# Substitutions in a nanobody designed against an acyl carrier protein

The target was an acyl carrier protein from Sphingomonadales.

Target sequence: MTDIEQRVLALFHELFQDQGIELNADFYDLGGDSNMAVTFGLMLEDEFRIEIPLDLLEEVTSAAGLAAWIADMKGGQCAA

Starting nanobody, numbered sequentially along the chain: EVQLVESGGGLVQAGGSLRLSCVASGITSDRFVIAWYRQPPGNERDWVATIGSGRSGYADSVKGRFTVSRDNAKNTLYLQMNSLEPEDTATYYCWDVYRNIWGQGTLVTVSS

A model of the two together, with the target as the first chain:
């Protein structure tokens, strides 16, 4: 699990108060709604210091997906 | 040691304005996302607005009427409520999302 994935997952745990949430869990299956998606987008922006489109959660609904999106936004992947 | 204390609630006539304050003490990090919720009498808490480090989000029912802001020097958040309607009557709470801490609430009553 990457650093970005760990950090996004921690925000899921904080928002839903459930430490059992896994990397591929769907935001809306967990009980999220559009209001919580706005709050979560602001949490992501605060954590990563990048602008998160507040409608991103309509398309990208898991910690894994959001982490991939954030990694892409922070610049290209570094070659190993 | 982190505490949130709301204030500024009271009785106001429909069409009026009111500014609520949420004083956050003990916050020492730059992780700072605070949400405003309200609980109408006999109902569940409803989301009103969230303020992050740079932007804010609002529920559709309050967009254009309510504005959140923050004063970092005073560790205080504000909820400016304009064009108040009787349906805005509720106890208003602030919530520190990261620390899972709620304030005691402040009652707003909007009379017709």
């Amino acid at each position: 699990m990457t650093d970005i994935e760990q950090r996004v997952l921690a925000l899921f745990h904080e928002l839903f108060q459930d430490q059992g949430i896994e990397l591929n869990a769907d935001f809306y299956d967990l009980g999220g709604d559009s209001n919580m998606a706005v709050t979560f987008g602001l949490m992501l922006e605060d954590e990563f210091r990048i602008e998160i489109p507040l409608d991103l959660l309509e398309e990208v609904t898991s910690a894994a997906g959001l982490a991939a999106w954030i990694a892409d936004m922070k610049g290209g992947q570094c070659a190993a | 040691e982190v505490q949130l204390v709301e204030s500024g609630g009271g009785l106001v006539q429909a069409g009026g304005s009111l500014r609520l304050s949420c004083v956050a003490s003990g916050i020492t990090s730059d992780r700072f996302v605070i949400a405003w919720y309200r609980q109408p009498p006999g109902n569940e808490r409803d989301w009103v607005a969230t303020i992050g480090s740079g932007r804010s989000g609002y529920a559709d029912s309050v967009k254009g009427r309510f504005t959140v802001s923050r004063d970092n020097a005073k560790n205080t958040l504000y909820l400016q409520m304009n064009s108040l309607e009787p349906e805005d009557t509720a106890t208003y709470y602030c919530w520190d999302v990261y620390r899972n801490i709620w304030g005691q609430g402040t009652l707003v009553t909007v009379s017709s």

All structures and outcomes described here were computed, not measured.

## Trial 1: N100F

N100, in the binder's CDR3, packed against and hydrogen-bonded to target loop residue Q17. Binding-wise, the N100F variant was predicted to be essentially unchanged from the starting design, which remained the incumbent. Phenylalanine still lay against Q17 but could not form the hydrogen bond, and a salt bridge between binder D30 and target R49 also disappeared. Neither polar contact seemed essential.

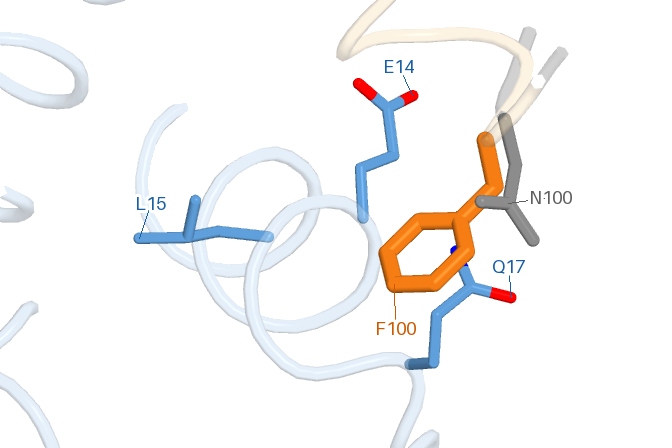
N100F near target E14, L15 and Q17, with the old side chain in gray, the new one in orange and target residues in blue. These views use one predicted model apiece and draw its polar contacts as dashes; the text goes by what most predictions agree on, which may be fewer bonds.

## Trial 2: N100Y

The same asparagine, the partner of target Q17, was next replaced by tyrosine. N100Y was predicted to leave the binder about as potent as the incumbent and was not kept. The ring packed on Q17 without a hydrogen bond, while binder V97 gained contact with target T39. The position apparently tolerated an amide or an aromatic ring equally well.

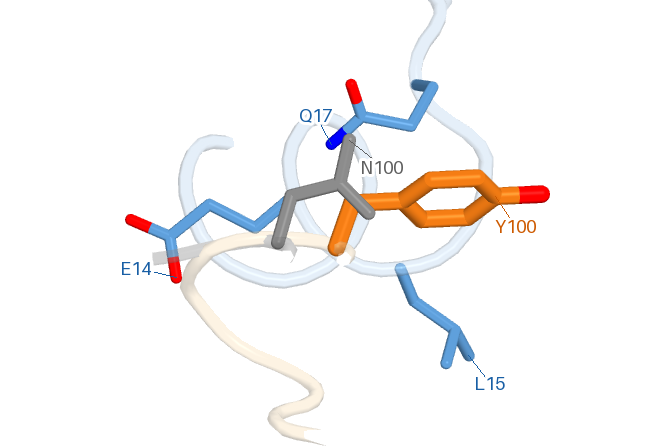
N100Y near target E14, L15 and Q17.

## Trial 3: D30E

Binder D30, in CDR1, formed a salt bridge with target R49. When D30E was tried, modelled binding held steady, and aspartate stayed. The longer glutamate found no lasting partner, and the backbone hydrogen bond from binder F32 to target D46 was lost. As in trial 1, the bridge to R49 appeared dispensable.

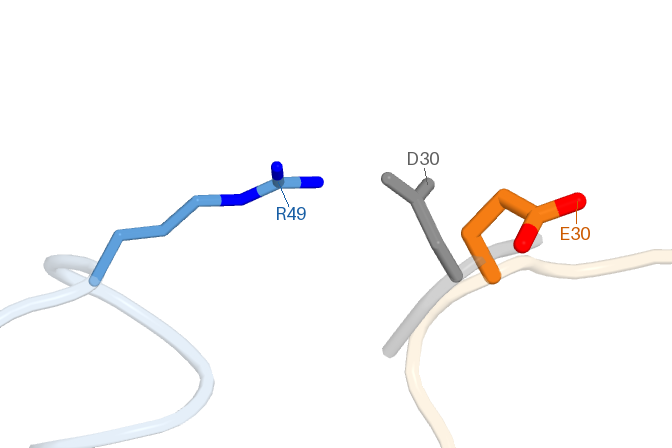
D30E near target R49.

## Trial 4: F32A/S53R

Binder F32 (CDR1) hydrogen-bonded through its backbone to target helix residue D46, which also had a hydrogen bond with binder S53 (CDR2). In predicted binding, the F32A/S53R variant was improved, and it became the incumbent.

A32 retained the backbone bond, which required no ring. R53 formed a salt bridge with D46 and packed against target R49, despite their like charges. Binder V33 and V97 gained contacts with target L42 and L15, respectively, while binder Y98 lost a hydrogen bond to the backbone of target M43. Closer hydrophobic packing or the new charge pair may have helped, but neither substitution could be credited separately.

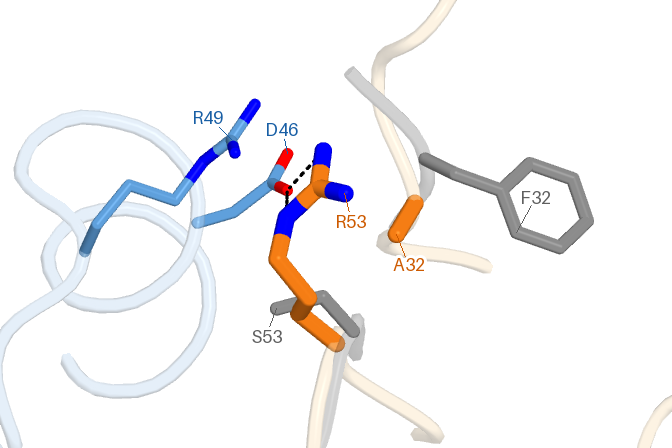
F32A/S53R near target D46 and R49.

## Trial 5: V97P

Binder V97, in CDR3, packed on target helix residues L15 and M43. V97P rendered the binder more potent than the incumbent in the prediction and was carried forward. Proline packed on target T39 and M43, and binder W95 took over the contact with L15, although binder V33 lost its packing on target D46. The compact ring probably suited this largely nonpolar surface, and its restricted backbone may have steadied the loop.

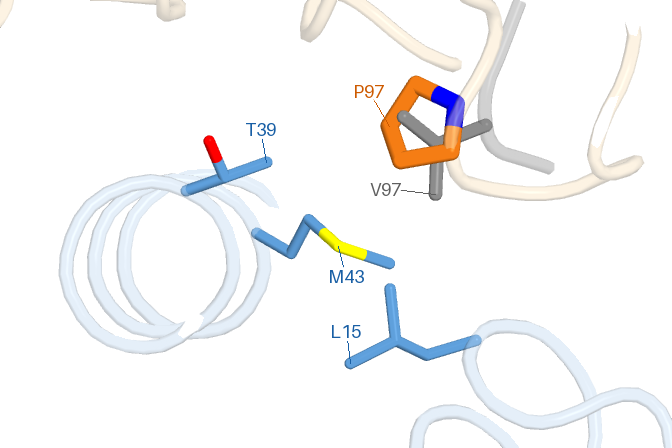
V97P near target L15, T39 and M43.

## Trial 6: T50F

Binder T50, in CDR2, hydrogen-bonded to target T39 and packed on both T39 and L42. With T50F, computed binding dropped sharply, and threonine stayed. Phenylalanine touched only L42, and a new salt bridge between binder R31 and target E47 did not compensate. The ring had no hydroxyl to offer and was probably too bulky for a site so close to the helix.

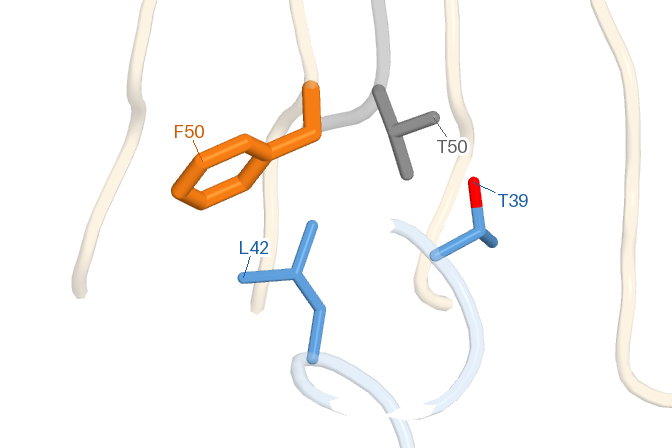
T50F near target T39 and L42.

## Trial 7: Y98W

Binder Y98, in CDR3, packed on target L11 and M43 and hydrogen-bonded to D46. Binding-wise, the Y98W variant was predicted to be severely impaired, and it was discarded.

Tryptophan packed on target L11, M43, D46 and E47 but lacked the hydrogen bond. Binder R31 exchanged its salt bridge with target E14 for one with E47, binder V33 regained target D46, and binder P97 lost target T39. The larger ring seems to have disturbed its neighbours, so broader contact did not mean a better fit.

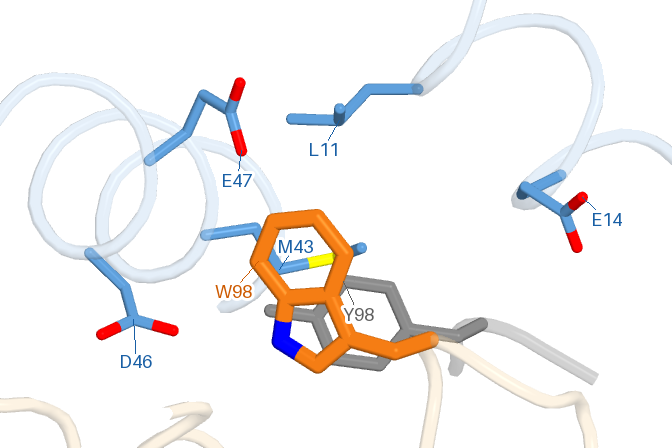
Y98W near target L11, E14, M43, D46 and E47.

## Trial 8: A35H

Binder A35, in CDR1, had no persistent contact with the target. A35H was predicted to make the binder far less potent than the incumbent and was dropped. The variant could not be placed on the target with confidence, so no contacts explained the loss. Histidine may have crowded the interface or the nanobody's own packing.

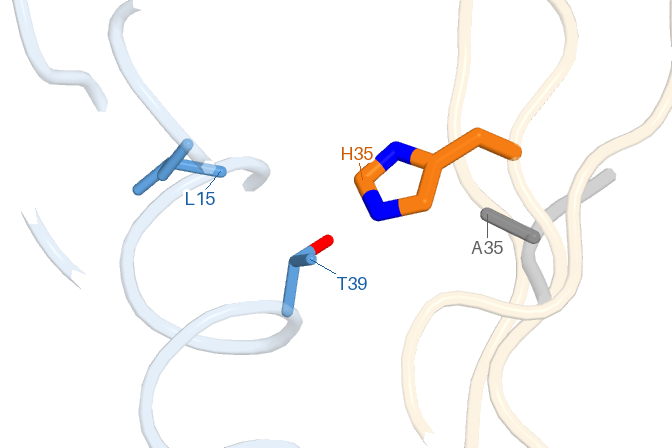
A35H near target L15 and T39.

## Trial 9: G52Q

Binder G52, in CDR2, only grazed target L42. When G52Q was tried, modelled binding fell steeply, and glycine stayed. Glutamine packed on target L42, E45 and D46 and hydrogen-bonded to E45. However, binder R53 lost its packing on target R49, and binder Y98 lost its bond to D46. Having no side chain probably let this part of the loop lie close to the helix.

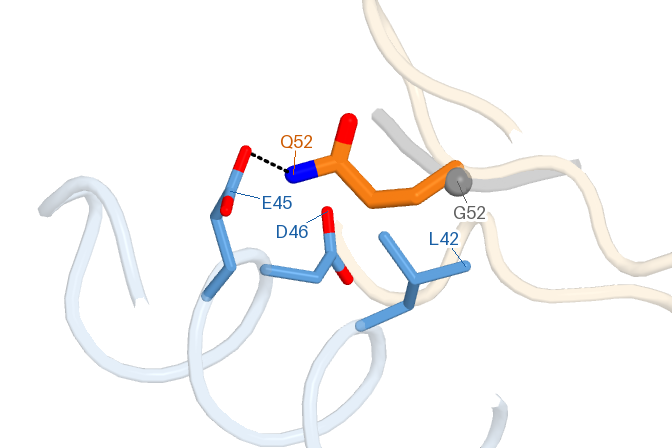
G52Q near target L42, E45 and D46.

## Trial 10: P97R

Binder P97 rested on target T39 and M43. In predicted binding, the P97R variant was greatly impaired, so proline was retained. No reliable bound arrangement emerged, leaving the cause uncertain. A long, charged side chain was plausibly a poor match for a surface that had accommodated valine and proline.

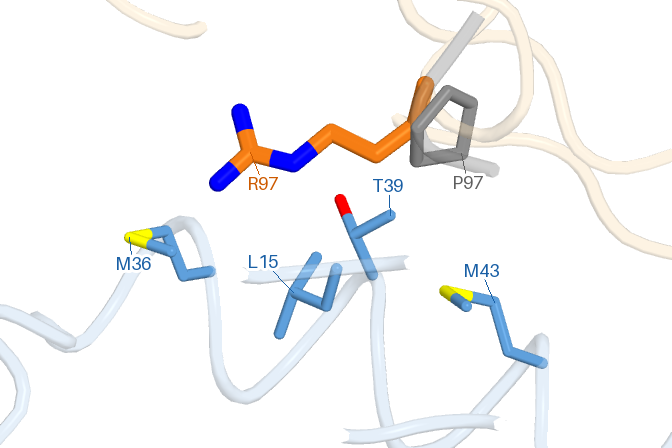
P97R near target L15, M36, T39 and M43.

## Trial 11: R53S

Binder R53 formed a salt bridge with target D46 and lay against target R49. Reverting it with R53S left the binder about as potent as the incumbent in the prediction, and arginine stayed. Serine merely packed on D46, and binder Y98 lost its hydrogen bond to that residue. The salt bridge therefore seemed to add little here. This hinted that F32A had mattered more in trial 4, although V97P had since changed the background.

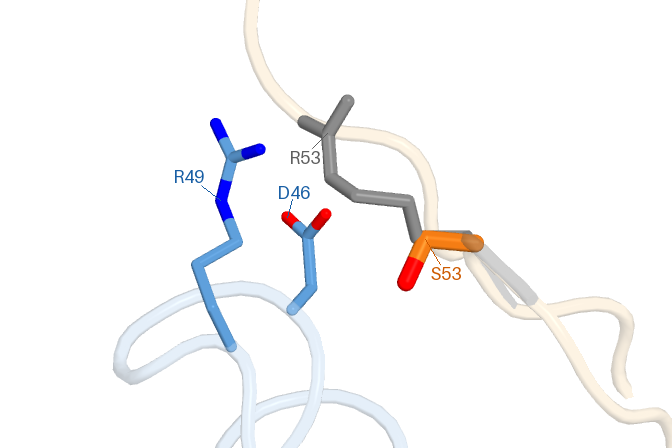
R53S near target D46 and R49.

## Trial 12: P97Y

The binder's proline, seated on target T39 and M43, was next replaced by tyrosine. With P97Y, computed binding dropped markedly, and the incumbent stood. Tyrosine kept only M43, while binder W95 and Y98 lost target L15 and L11, respectively. Binder R31 switched its salt bridge from target E14 to D46, which binder V33 also touched. Together with P97R, this suggested that a large side chain here pushed CDR3 out of place.

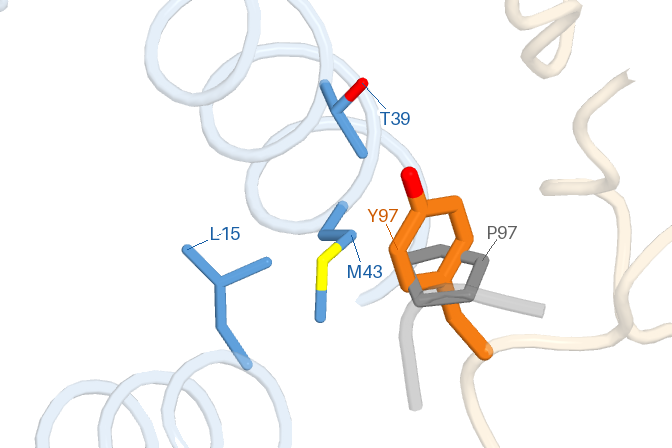
P97Y near target L15, T39 and M43.

## Trial 13: R53Y

Binder R53, which paired with target D46 beside the like-charged R49, was changed to tyrosine. Binding-wise, the R53Y variant was predicted to be much the same, and it was not adopted. Tyrosine packed on both residues and hydrogen-bonded to R49. With arginine, serine and tyrosine faring alike, the position seemed to demand no particular size or charge.

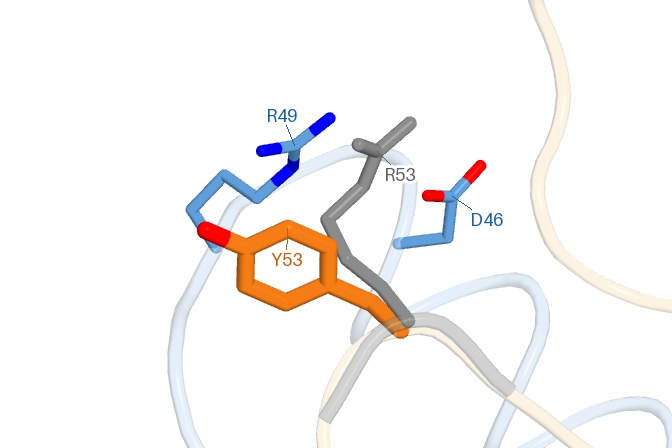
R53Y near target D46 and R49.

## Trial 14: G57I

Binder G57, in CDR2, made only glancing contact with target V38 and L42. G57I was predicted to render the binder more potent than the incumbent, and the variant took its place. Isoleucine packed on target V38 and L42 in the helix and on L54 in a loop, with no contacts lost elsewhere. Unlike binder G52, this glycine apparently bordered unfilled space, where a branched aliphatic side chain could bury hydrophobic surface.

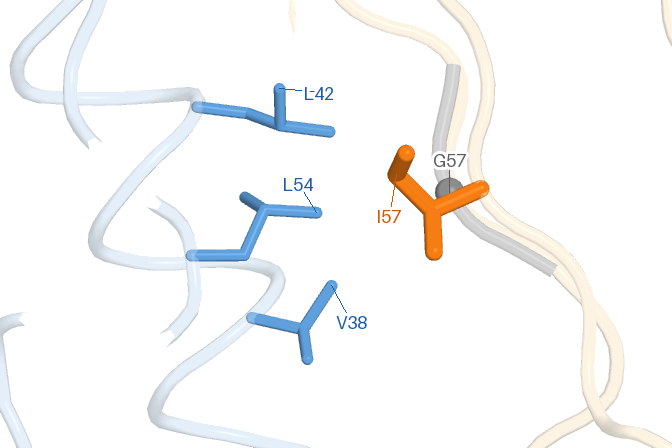
G57I near target V38, L42 and L54.

## Trial 15: T50Q

Binder T50 still hydrogen-bonded to target T39 and packed on T39 and L42. When T50Q was tried, modelled binding fell far below that of the incumbent, and threonine stayed. Glutamine reproduced those interactions, although binder framework residue W47 lost target V38. The contacts hardly explained so large a drop. Since phenylalanine had also fared poorly, small size probably mattered more than hydrogen bonding alone.

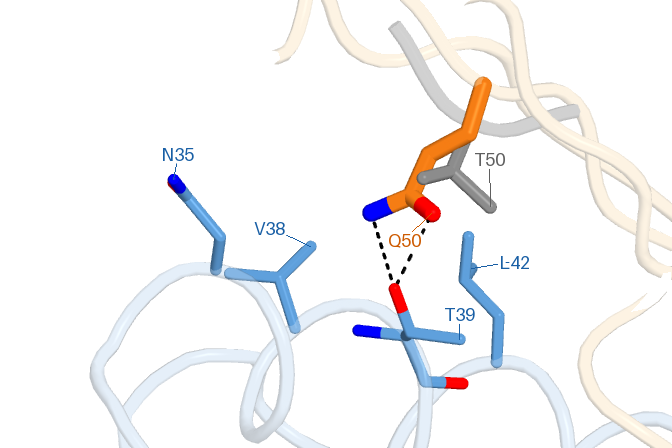
T50Q near target N35, V38, T39 and L42.

## Trial 16: Y98K

Binder Y98 lay on target L11 and M43 and hydrogen-bonded to D46. In predicted binding, the Y98K variant was strongly impaired, and it was set aside. Lysine touched only target E14. Binder R31 lost its salt bridge to E14, and binder A32 its backbone bond to D46. Positive charge near acidic residues apparently could not replace a ring that fitted the nonpolar patch, just as a larger ring could not.

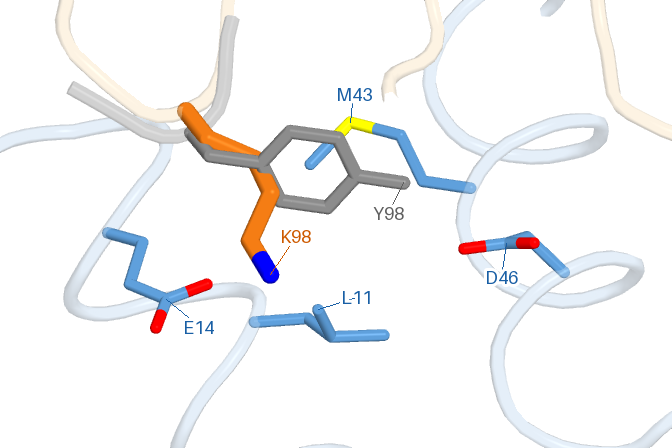
Y98K near target L11, E14, M43 and D46.

## Trial 17: D30E

In the current incumbent, binder D30 only brushed target D46. D30E was predicted to leave the binder about equally potent and was not carried forward. Glutamate likewise scarcely reached D46, suggesting that the position lay at the margin of the interface.

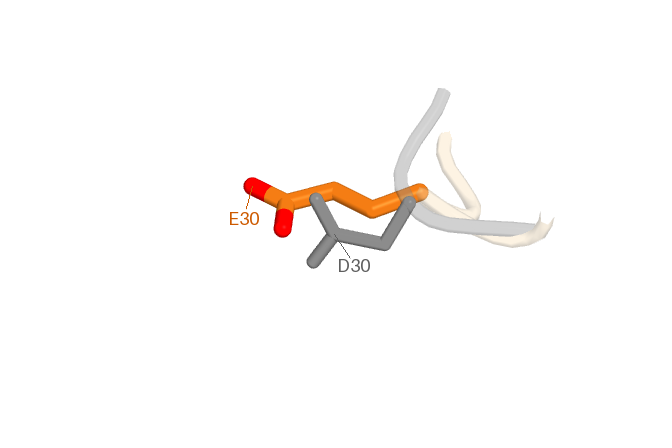
Close-up of D30E, with no target residue near enough to be drawn.

## Trial 18: R99L

Binder R99, in CDR3, had only a faint contact with target Q17. With R99L, computed binding held steady, and arginine stayed. Leucine was similarly remote from Q17, so exchanging a charged side chain for a hydrophobic one probably changed little that the target encountered.

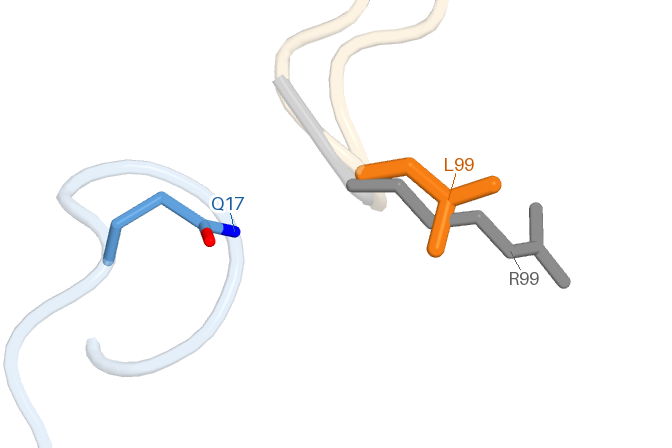
R99L near target Q17.

## The final design and the target's preferences

The best design was the incumbent from trial 14, carrying F32A/S53R/G57I/V97P. It was predicted to bind far better than the starting nanobody, with a confidently modelled interface.

Final sequence: EVQLVESGGGLVQAGGSLRLSCVASGITSDRAVIAWYRQPPGNERDWVATIGRGRSIYADSVKGRFTVSRDNAKNTLYLQMNSLEPEDTATYYCWDPYRNIWGQGTLVTVSS

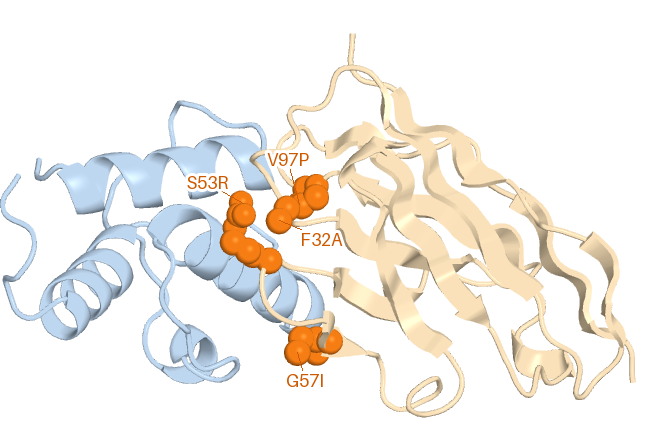
The whole final complex, with the target in pale blue, the binder in pale orange and side chains that differ from the start as orange spheres.

The predictions favored close, largely nonpolar packing on the target's helices. On the binder, this meant a branched aliphatic I57 over target V38, L42 and L54, a compact P97 on target T39 and M43, and tyrosine at 98 on target L11 and M43. Small residues were preferred at binder T50, G52 and A35, and A32 sufficed for the backbone bond to target D46.

Binder V33, W47 and W95 extended the packing, while binder R31 paired with target E14 and binder R55 with target E45 and E51. These positions were never substituted, so their requirements remained untested. Binder positions 30, 53, 99 and 100 tolerated the alternatives tried.

The predictions disfavored enlarging binder positions 35, 50 and 52, placing a large or charged residue at 97, and replacing Y98 with tryptophan or lysine. Added bulk was favored where it filled an open hydrophobic patch and left the neighbouring contacts intact.